# Substitutions in an antibody Fv modelled against NAD kinase

The target is NAD kinase (nadK) from *Syntrophomonas wolfei* subsp. *wolfei*.

Target sequence: MKIILVNNRFKENTEKKAQEIAGQLSALNVEVIIDNGLDEPYAGTVDFIMVLGGDGTMLRAARRYGQRAIPVLGVNMGTVGFLSNIEINELAEYLPLILREEYSLEARMMLEVAVFQQQSLLTRVFCLNELLLRSNSPRMLSFALEISGQKLEPYRGDGLIVSTTTGSTAYSLSAGGPIADPQLDAFIVTPVASHIINKRPLVVSPEREISLHLLEEREAIIGIDGQIKMDFGAENRVLIKRAPHPLLMVNLKAKPFFTSIDRSLQRQ

Starting Fv, numbered sequentially along each chain: VH: QVQLVESGGGVVQPGRSLRLSCTASGFTFSSYGVHWVRQAPGKGLEWVAAISYEGSNKYYAESVKGRFTISRDNSKNILFLQMDSLRLEDTAVYYCAKDRIYYAGSFYGMDVWGQGTLVTFSS VL: DIQMTQSPSSVSASVGDRVTITCRASQGIKSWLAWYQQKPGKAPKLLIYAASSLQSGVPSRFSGSGSGSDFTLTISSLQPEDFATYYCQQDNYFPLTFGGGTKVEHK

Structure prediction before any mutation:
């Protein structure tokens, strides 16, 4: 059995713990590949991915490995998020189940994002939460949104978020988008500081193709999962589709989504 | 340089057919939607038809629907307009025009035009 | 079909004049309106797209405004090269439709 162990090298506690867990797994004849973010993603065949850390580390793992149909387990290291399934102090309890493959999988939709410069593909990335288009200057953007080849009223404002349902509790929520059940497949299109009164968030079928381009020359940025940033200008376009494969999240411990939201909302 | 050149216009008899061509150069033809627009002598502009960049979506003015067929050959950088069952009211200069946005599912303005080809009828 | 009504049909003006041309759609077309300039014997030239966005290379004396059904092209100070016919076109609904044109001619 071969496992990728994903951690964040900038958090000292996660690096030490990753080495400890790798040692425990090796003692059980499990081959361990550590991905701390410094090297290229491991390209070989693996059976399982264990993510040590919070939602940010899970987002990186999803971008690196989510299209490979490998089970991914989120292990919380202190700060509770939406993407972890078990706590680090519970890992020893659940490890036998992991090794016997006695767990269920929950599919989470991902975005496929293609960015063009003129007619050339500049990059293609996959993301779990959202694409953000935003202004990179004091001036607002004017941009066009197409959904399945149909253009909407031009947008004017600070930007736009195209989110998965998993991403509905991230930046989309802060921008006024709805909380969505992560078991649903959908795009959530949320304006950022729109100057157009009737620009509401949209919930869109995952079968749709979404595209964006600027209507006027402006300094803008595309953000992916809040972790990748690239310049965006009048010569660029973005095409967004549902990714070919969902992230396969491991479910060892029941974590009721709606109960978690209630507690978060009540502490406000 | 970006250029569109129409051809195939001429004098025809009513009820006959004619095929117009538009040859593109200086840009990636297969990335852009393209249009046919006509203008009768001394009259205004009339949009006739458009075709998506990959050729899968075709749109027509009501006055030509069922009689005209727009098509494209992306390998040869040529736009076509097949005009069947021609009528006297089809007398016009026919322009081809490039849409401004690449890989678009819609149309955003015609930024480059050809010089047109004239279609008229013999008496 | 969306009817595009331009007014006036012609304008007699002098160099330096402010010229205003209006375009009304028979139903709402959002801000998806373009303005074209055409000189005799020449192909049209795109001036404005998306109601108010200026095409590259077009002088800043041209401006567009409006949304919904009512749109305006303004030439702030007419120049000799601006004597031409101007067309609006909606590109929100198929079929795409032009206005009837406005001829700007020397007084």
């Amino acid at each position: 059995m071969k496992i990728i162990l994903v951690n964040n090298r900038f958090k000292e506690n996660t690096e030490k713990k990753a080495q400890e867990i790798a040692g425990q797994l090796s003692a059980l004849n499990v081959e361990v590949i550590i991905d701390n973010g410094l090297d290229e993603p491991y390209a070989g065949t693996v059976d399982f991915i264990m993510v040590l850390g919070g939602d940010g580390t899970m987002l990186r793992a999803a971008r690196r490995y989510g299209q490979r149909a490998i089970p991914v387990l989120g292990v919380n290291m202190g700060t509770v998020g939406f993407l972890s399934n078990i706590e680090i102090n519970e890992l020893a309890e659940y490890l036998p189940l992991i090794l016997r493959e006695e767990y269920s999988l929950e599919a989470r939709m991902m975005l496929e994002v293609a960015v063009f410069q003129q007619q050339s593909l500049l990059t293609r990335v996959f993301c779990l939460n959202e694409l953000l288009l935003r202004s990179n200057s004091p001036r607002m953007l004017s941009f066009a949104l197409e959904i399945s080849g149909q253009k909407l009223e031009p947008y004017r404002g600070d930007g736009l978020i195209v989110s998965t349902t998993t991403g509905s509790t991230a930046y989309s929520l802060s921008a006024g988008g709805p909380i969505a059940d992560p078991q649903l497949d959908a795009f959530i299109v949320t304006p950022v500081a729109s100057h157009i009164i009737n620009k509401r968030p949209l919930v869109v079928s995952p079968e749709r193709e979404i595209s964006l381009h600027l209507l006027e020359e402006r300094e803008a940025i595309i953000g992916i999962d809040g972790q990748i940033k690239m310049d965006f200008g009048a010569e660029n376009r973005v095409l967004i589709k549902r990714a070919p494969h969902p992230l396969l999240m491991v479910n060892l411990k029941a974590k009721p989504f709606f109960t978690s939201i209630d507690r978060s909302l009540q502490r406000q | 340089q970006v250029q569109l050149v129409e051809s195939g216009g001429g004098v025809v008899q009513p009820g006959r057919s004619l095929r117009l061509s538009c040859t593109a150069s200086g840009f990636t033809f297969s990335s852009y939607g393209v249009h046919w627009v006509r203008q009768a002598p001394g009259k205004g502009l009339e949009w006739v038809a458009a075709i998506s960049y990959e050729g899968s979506n075709k749109y027509y003015a009501e006055s030509v629907k069922g009689r005209f067929t727009i098509s494209r050959d992306n390998s040869k950088n040529i736009l076509f307009l097949q005009m069947d069952s021609l009528r006297l009211e089809d007398t016009a200069v026919y322009y081809c025009a490039k849409d401004r946005i690449y890989y678009a599912g819609s149309f955003y303005g015609m930024d480059v035009w050809g010089q047109g080809t004239l279609v008229t009828f013999s008496s | 079909d969306i009817q595009m009504t331009q007014s006036p049909s012609s304008v007699s003006a002098s160099v330096g004049d402010r010229v205003t041309i209006t375009c009304r759609a028979s139903q709402g077309i959002k801000s998806w309106l373009a303005w074209y300039q055409q000189k005799p014997g020449k192909a049209p030239k795109l001036l404005i797209y998306a109601a108010s966005s200026l095409q590259s290379g077009v002088p800043s004396r041209f401006s567009g405004s409006g949304s919904g059904s009512d749109f305006t092209l303004t030439i702030s100070s007419l120049q000799p090269e601006d004597f031409a016919t101007y067309y609006c076109q909606q590109d929100n609904y198929f079929p795409l439709t032009f206005g009837g044109g406005t001829k700007v001619e020397h007084k």

All structures and binding effects described here are predicted by computation, and none has been measured.

## Heavy-chain Gly105→Tyr + Tyr108→Arg + light-chain Trp32→Val + Asn92→Tyr

With these four substitutions the modelled interface deteriorates sharply, and the starting design is kept. Originally, light-chain Trp32 lies against target Ala144, Lys151, Leu152, Pro154 and Leu215, while light-chain Asn92 only grazes Lys151. Heavy-chain Tyr108 and the Gly105 backbone hydrogen-bond to target Glu146. The variant cannot be placed reliably, so its contacts are unknown. Losing two well-packed aromatic rings is a plausible cause.

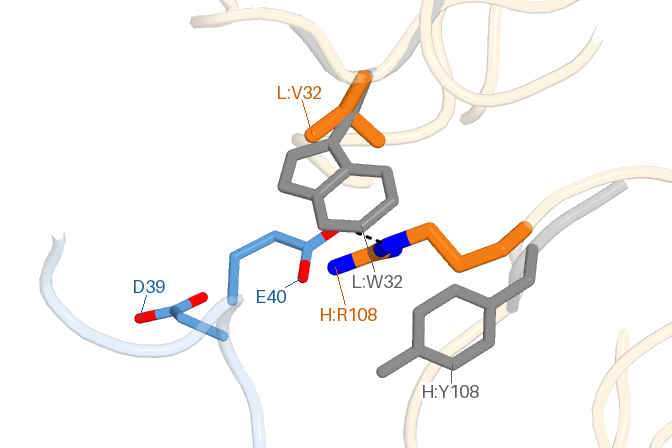
Light-chain Trp32→Val and heavy-chain Tyr108→Arg, with old side chains (gray) superimposed on the new (orange) and target Asp39 and Glu40 in blue. Only one of the repeated predictions is pictured each time, with dashes for its possible hydrogen bonds; only those that persist from model to model count as bonds in the text.

## Heavy-chain Ala104→Asp + Gly105→Lys + light-chain Phe94→Arg

This variant is probably disfavored by the calculation and is set aside. Heavy-chain Asp104 forms a salt bridge with target Arg237, which alanine scarcely reached, but also sits near the negatively charged target Glu146. Heavy-chain Lys105 keeps the backbone bond to Glu146 and pairs with target Glu209, while light-chain Arg94 brushes target Gly149. Heavy-chain Ser106 loses its backbone bond to Glu146. Charge repulsion may outweigh the new salt bridges.

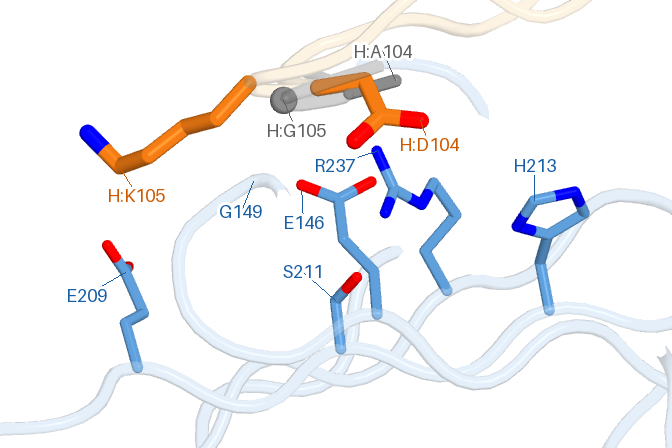
Heavy-chain Ala104→Asp + Gly105→Lys beside target Glu146, Glu209 and Arg237.

## Heavy-chain Tyr103→His + Ala104→Ser + Gly105→Lys + light-chain Phe94→Arg

The modelled interaction gets stronger, making this the best design so far. Heavy-chain Ser104 hydrogen-bonds to target Glu146, suggesting that a neutral hydroxyl suits this acidic neighbor better than aspartate. Heavy-chain His103 still rests on target Phe116 and Gln119, but trades a hydrogen bond to the Gln119 backbone for one from its own backbone to target Arg237. Heavy-chain Lys105 retains the backbone bond, and light-chain Arg94 remains peripheral.

Heavy-chain Thr28 and Ser31 now reach Gln119, while heavy-chain Ser106 exchanges its Glu146 bond for contact with target Gly149. No single substitution can be credited.

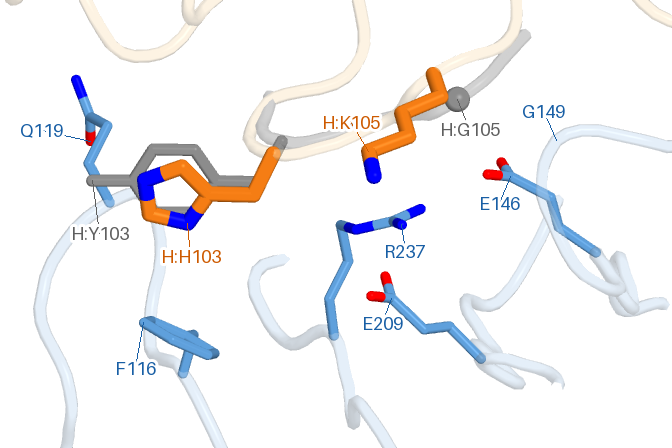
Heavy-chain Tyr103→His + Gly105→Lys with target Phe116, Gln119, Glu146 and Arg237.

## Heavy-chain Ser52→Tyr + His103→Tyr

The calculation slightly disfavors this pair, which is not retained. Heavy-chain Tyr103 regains the bond to the target Gln119 backbone and gives up the one to target Arg237. Heavy-chain position 52 makes no stable contact with either side chain. This even exchange does not clearly explain the small decline.

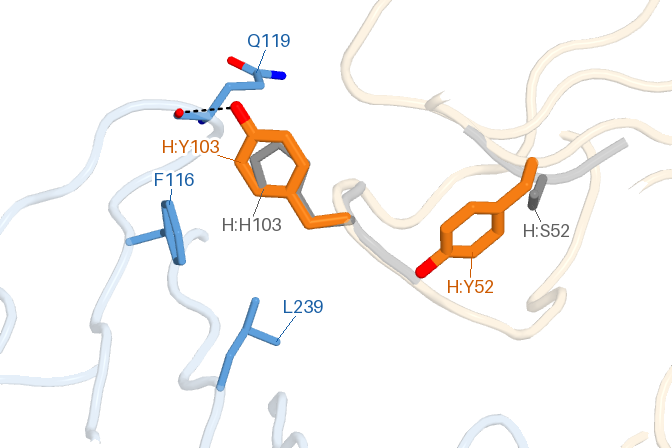
Heavy-chain Ser52→Tyr + His103→Tyr with target Phe116, Gln119 and Leu239.

## Heavy-chain His103→Trp

Tryptophan makes the modelled interaction much weaker, so histidine stays. The new residue preserves the contacts with target Phe116, Gln119 and Arg237. However, heavy-chain Ser31 and Tyr102 lose their packing against Gln119, and heavy-chain Ile101 loses its packing against Arg237. The bulky indole appears to fit only at its neighbors' expense.

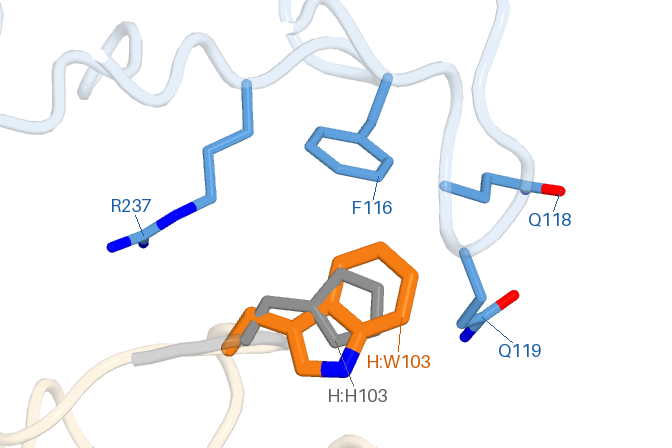
Heavy-chain His103→Trp among target Phe116, Gln118, Gln119 and Arg237.

## Heavy-chain His103→Tyr + Ser106→Ala + Tyr108→Phe

The modelled interface holds about level, and the variant is not adopted. Lacking a hydroxyl, heavy-chain Phe108 lies against target Glu146 without the former hydrogen bond. Heavy-chain Ala106 packs as serine did, and Tyr103 again swaps the target Arg237 bond for one to target Gln119. Heavy-chain Thr28 and Ser31 lose contact with Gln119. These changes may be minor or may offset one another.

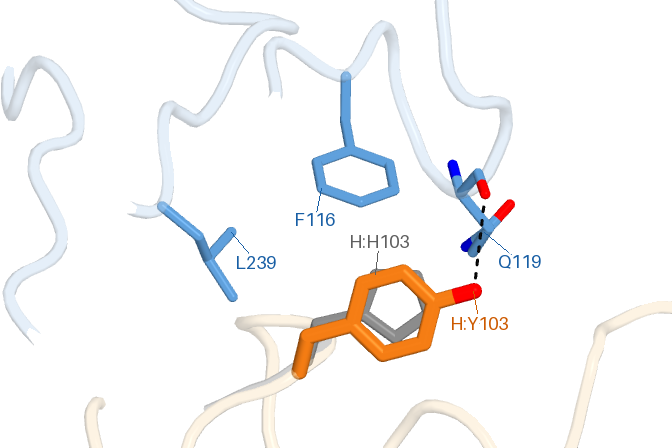
Heavy-chain His103→Tyr near target Phe116, Gln119 and Leu239.

## Heavy-chain Lys98→Arg + His103→Tyr + Ser106→Ala

Here the modelled interface improves slightly, and all three substitutions carry forward. Heavy-chain Tyr103 now bonds to the target Gln119 backbone while keeping its own backbone bond to target Arg237. Holding both, with heavy-chain Tyr108 intact, may explain the gain. Heavy-chain Ala106 touches target Lys151 but loses serine's contact with target Gly149. Neither residue at heavy-chain position 98 engages the target steadily.

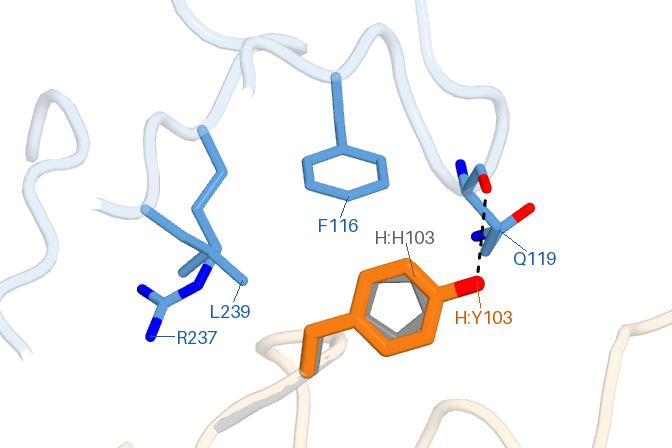
Heavy-chain His103→Tyr with target Phe116, Gln119, Arg237 and Leu239.

## Heavy-chain Arg98→Lys + light-chain Ser53→His + Gln55→His

The calculation shows no real preference, so the best design so far stands. Light-chain His53 keeps serine's hydrogen bond to the target Leu215 backbone, adds one to target Ser142, and lies against target Leu215 and Glu216. Light-chain Arg94 gains a bond to the target Gly149 backbone. The other two substituted positions make no lasting contact. Why the extra contacts bring no gain is unclear.

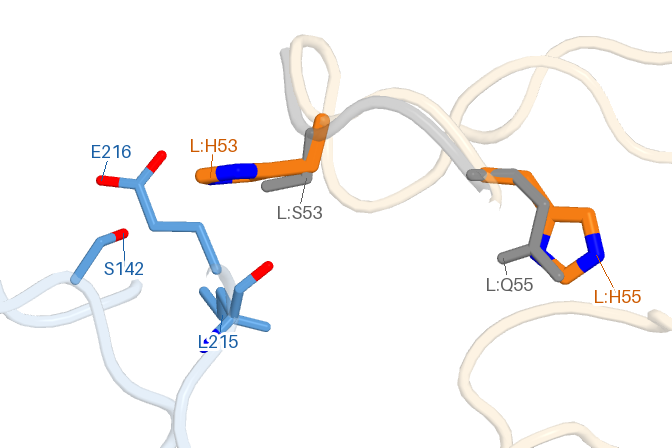
Light-chain Ser53→His + Gln55→His with target Ser142, Leu215 and Glu216.

## Heavy-chain Arg98→Lys + Arg100→Thr + light-chain Ser53→His

Predicted binding is again essentially unchanged, and nothing carries forward. Light-chain His53 and Arg94 repeat the contacts just described. Heavy-chain Thr100 loses only arginine's glancing contact with target His213, and heavy-chain Lys98 stays out of the interface. The cost of stripping water from polar groups may cancel the added hydrogen bonds.

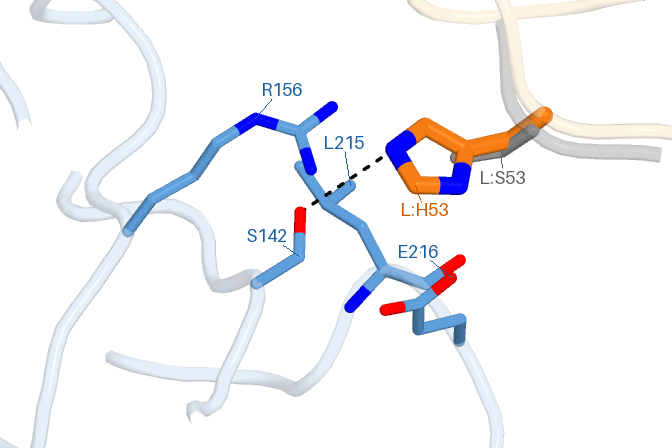
Light-chain Ser53→His beside target Ser142, Arg156, Leu215 and Glu216.

## Heavy-chain Lys105→His

This substitution is neutral in the calculation and is not kept. Both residues bond to target Glu146 through their backbone, which probably explains the tolerance. A new hydrogen bond between light-chain Ser52 and target Arg156 brings no evident benefit.

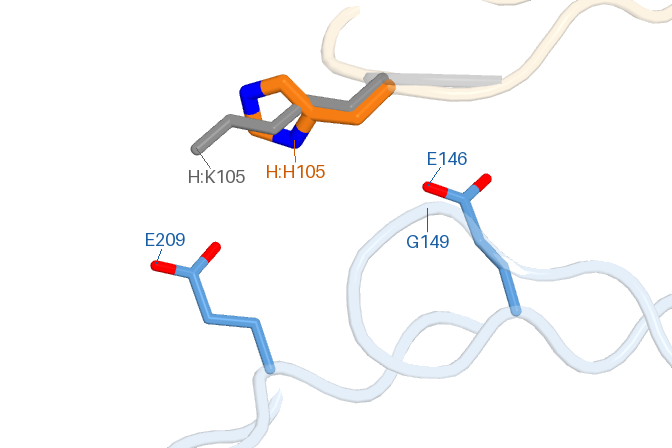
Heavy-chain Lys105→His with target Glu146, Gly149 and Glu209.

## Heavy-chain Tyr32→Phe + Lys105→His + light-chain Ser52→Lys + Ser53→Phe + Leu54→Arg

Together these substitutions strengthen the modelled interaction, and the variant becomes the best design so far. Light-chain Phe53 replaces serine's hydrogen bond with packing across target Ser142, Leu215 and Glu216. Light-chain Arg94 bonds to the target Gly149 backbone. Heavy-chain Phe32 stays against target Gln119 without tyrosine's hydrogen bond, and heavy-chain His105 retains the backbone bond to target Glu146.

Light-chain Lys52 brings a potentially repulsive charge near target Arg156, while light-chain Arg54 finds no stable partner. A nonpolar ring may suit Leu215 better than serine or histidine does, but the contribution of Phe53 is not isolated.

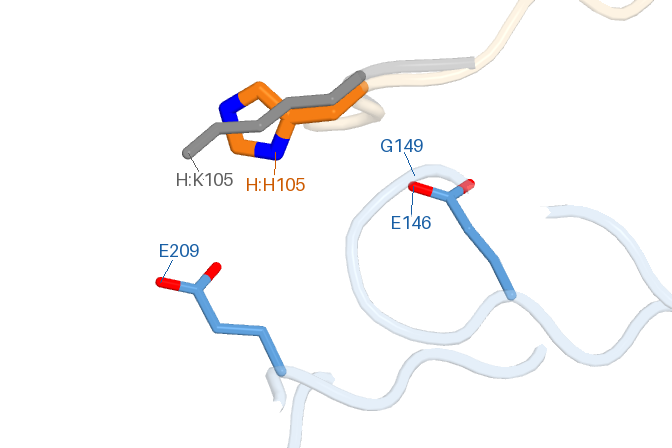
Heavy-chain Lys105→His in this variant, near target Glu146, Gly149 and Glu209.

## Heavy-chain Gly33→Asn + Lys58→Thr + light-chain Tyr93→Asn

The modelled interface neither improves nor deteriorates appreciably, and the variant is dropped. None of these positions contacts the target consistently, before or after. Elsewhere, heavy-chain Thr28 gains contact with target Gln119, while light-chain Lys30 and Arg94 lose their bonds to the target backbone.

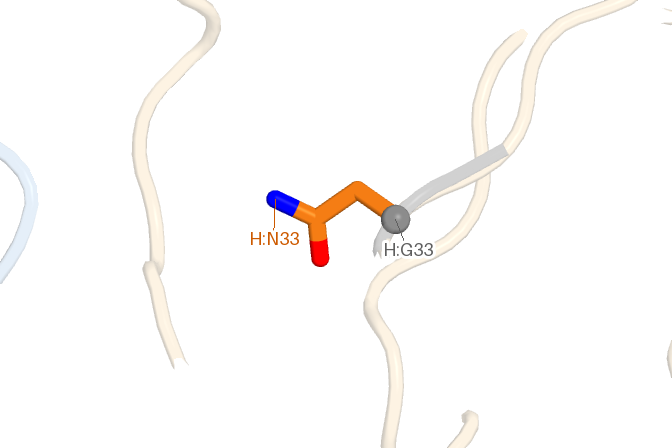
Heavy-chain Gly33→Asn, with no target residue near enough to show.

## Heavy-chain Arg98→Lys

Restoring lysine leaves the modelled interaction about as strong, so arginine remains. Neither side chain holds the target, although heavy-chain Thr28 gains contact with target Gln119. This isolated reversal suggests that heavy-chain Arg98 contributed little when it was introduced.

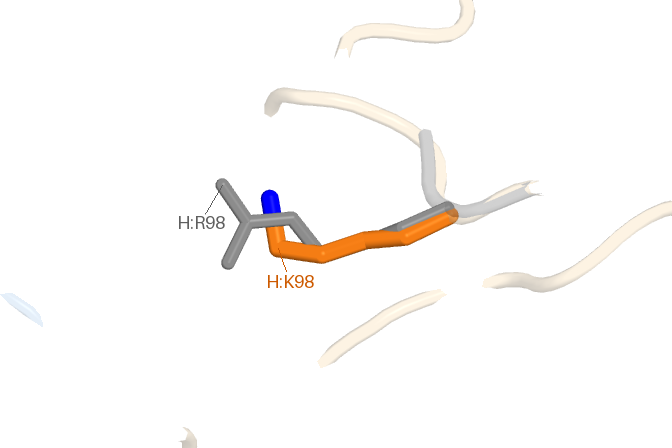
Heavy-chain Arg98→Lys, with no target residue within drawing range.

## Heavy-chain Ala106→Tyr + light-chain Ser31→Asn + Trp32→Gln

This combination is strongly disfavored by the calculation and is discarded. No dependable binding geometry emerges. Beforehand, heavy-chain Ala106 fits against target Glu146, Gly149 and Lys151, light-chain Ser31 hydrogen-bonds to target Glu153, and light-chain Trp32 covers its broad patch while bonding to the target Leu152 backbone. Both variants that remove this tryptophan fare badly, which implicates it, although crowding by heavy-chain Tyr106 or the loss of light-chain Ser31 could also contribute.

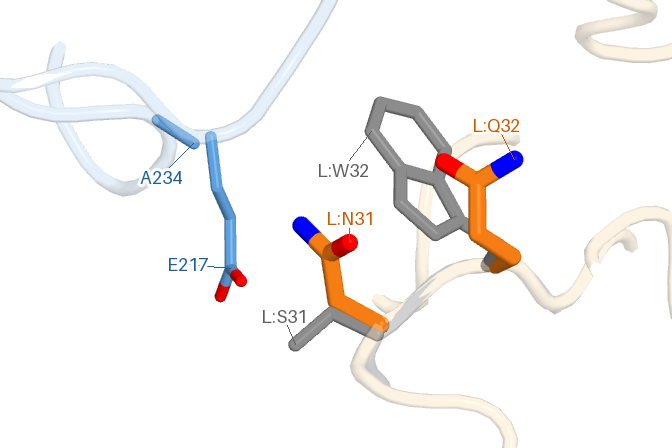
Light-chain Ser31→Asn + Trp32→Gln, with the earlier binder superimposed and target Glu217 and Ala234 shown.

## Heavy-chain Gly33→Asn + light-chain Ala34→Asn + Tyr93→Asn

The three asparagines make little difference to predicted binding and are not retained. Like the residues they replace, they have no stable target partner. Light-chain Lys30 loses its bond to the target Lys151 backbone, and light-chain Trp32 loses contact with target Ala144 and Leu215. Partial loss of the tryptophan's packing thus seems tolerable.

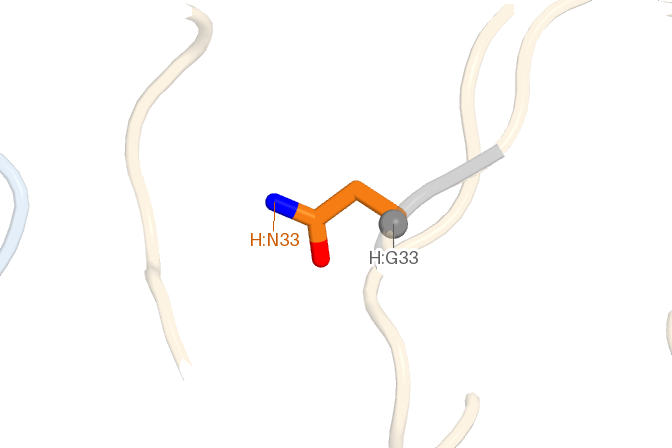
Heavy-chain Gly33→Asn, with the target too distant to appear.

## The resulting design and the target's preferences

The best design overall is the variant that introduces light-chain Phe53, and its modelled interaction is much stronger than that of the starting Fv. It carries heavy-chain Tyr32→Phe + Lys98→Arg + Ala104→Ser + Gly105→His + Ser106→Ala and light-chain Ser52→Lys + Ser53→Phe + Leu54→Arg + Phe94→Arg.

Final sequence: VH: QVQLVESGGGVVQPGRSLRLSCTASGFTFSSFGVHWVRQAPGKGLEWVAAISYEGSNKYYAESVKGRFTISRDNSKNILFLQMDSLRLEDTAVYYCARDRIYYSHAFYGMDVWGQGTLVTFSS VL: DIQMTQSPSSVSASVGDRVTITCRASQGIKSWLAWYQQKPGKAPKLLIYAAKFRQSGVPSRFSGSGSGSDFTLTISSLQPEDFATYYCQQDNYRPLTFGGGTKVEHK

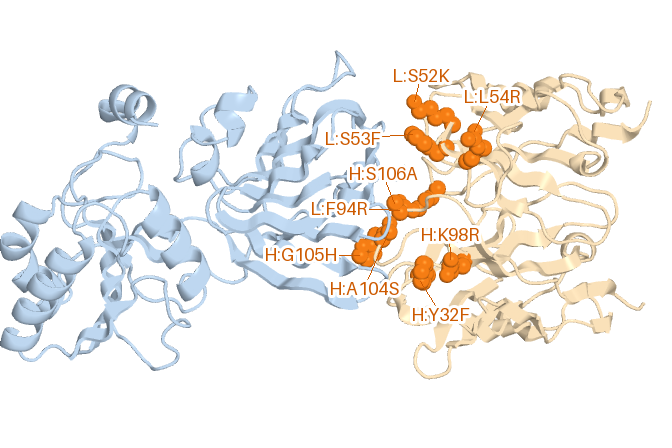
The final complex, with the target pale blue, the binder pale orange and side chains that differ from the start as orange spheres.

The predictions favor an interface carried by the third heavy-chain binding loop and the first light-chain loop. In the heavy chain, Ile101, Tyr102 and Tyr103 cover the target surface around Phe116, Gln119 and Arg237, with histidine also acceptable at 103. Neutral hydroxyls at heavy-chain 104 and 108 suit target Glu146, although phenylalanine at 108 is tolerated in one combination. A small residue fits at heavy-chain 106.

In the light chain, the favored designs keep Trp32 against target residues 151–154, Ser31 bonded to target Glu153, and the acidic Asp91 paired with target Lys151. A nonpolar ring at light-chain 53 probably helps.

The calculations argue against tryptophan at heavy-chain 103 and, less conclusively, against replacing light-chain Trp32 or placing an acid at heavy-chain 104. Substitutions away from the contact surface offer little predicted gain on their own.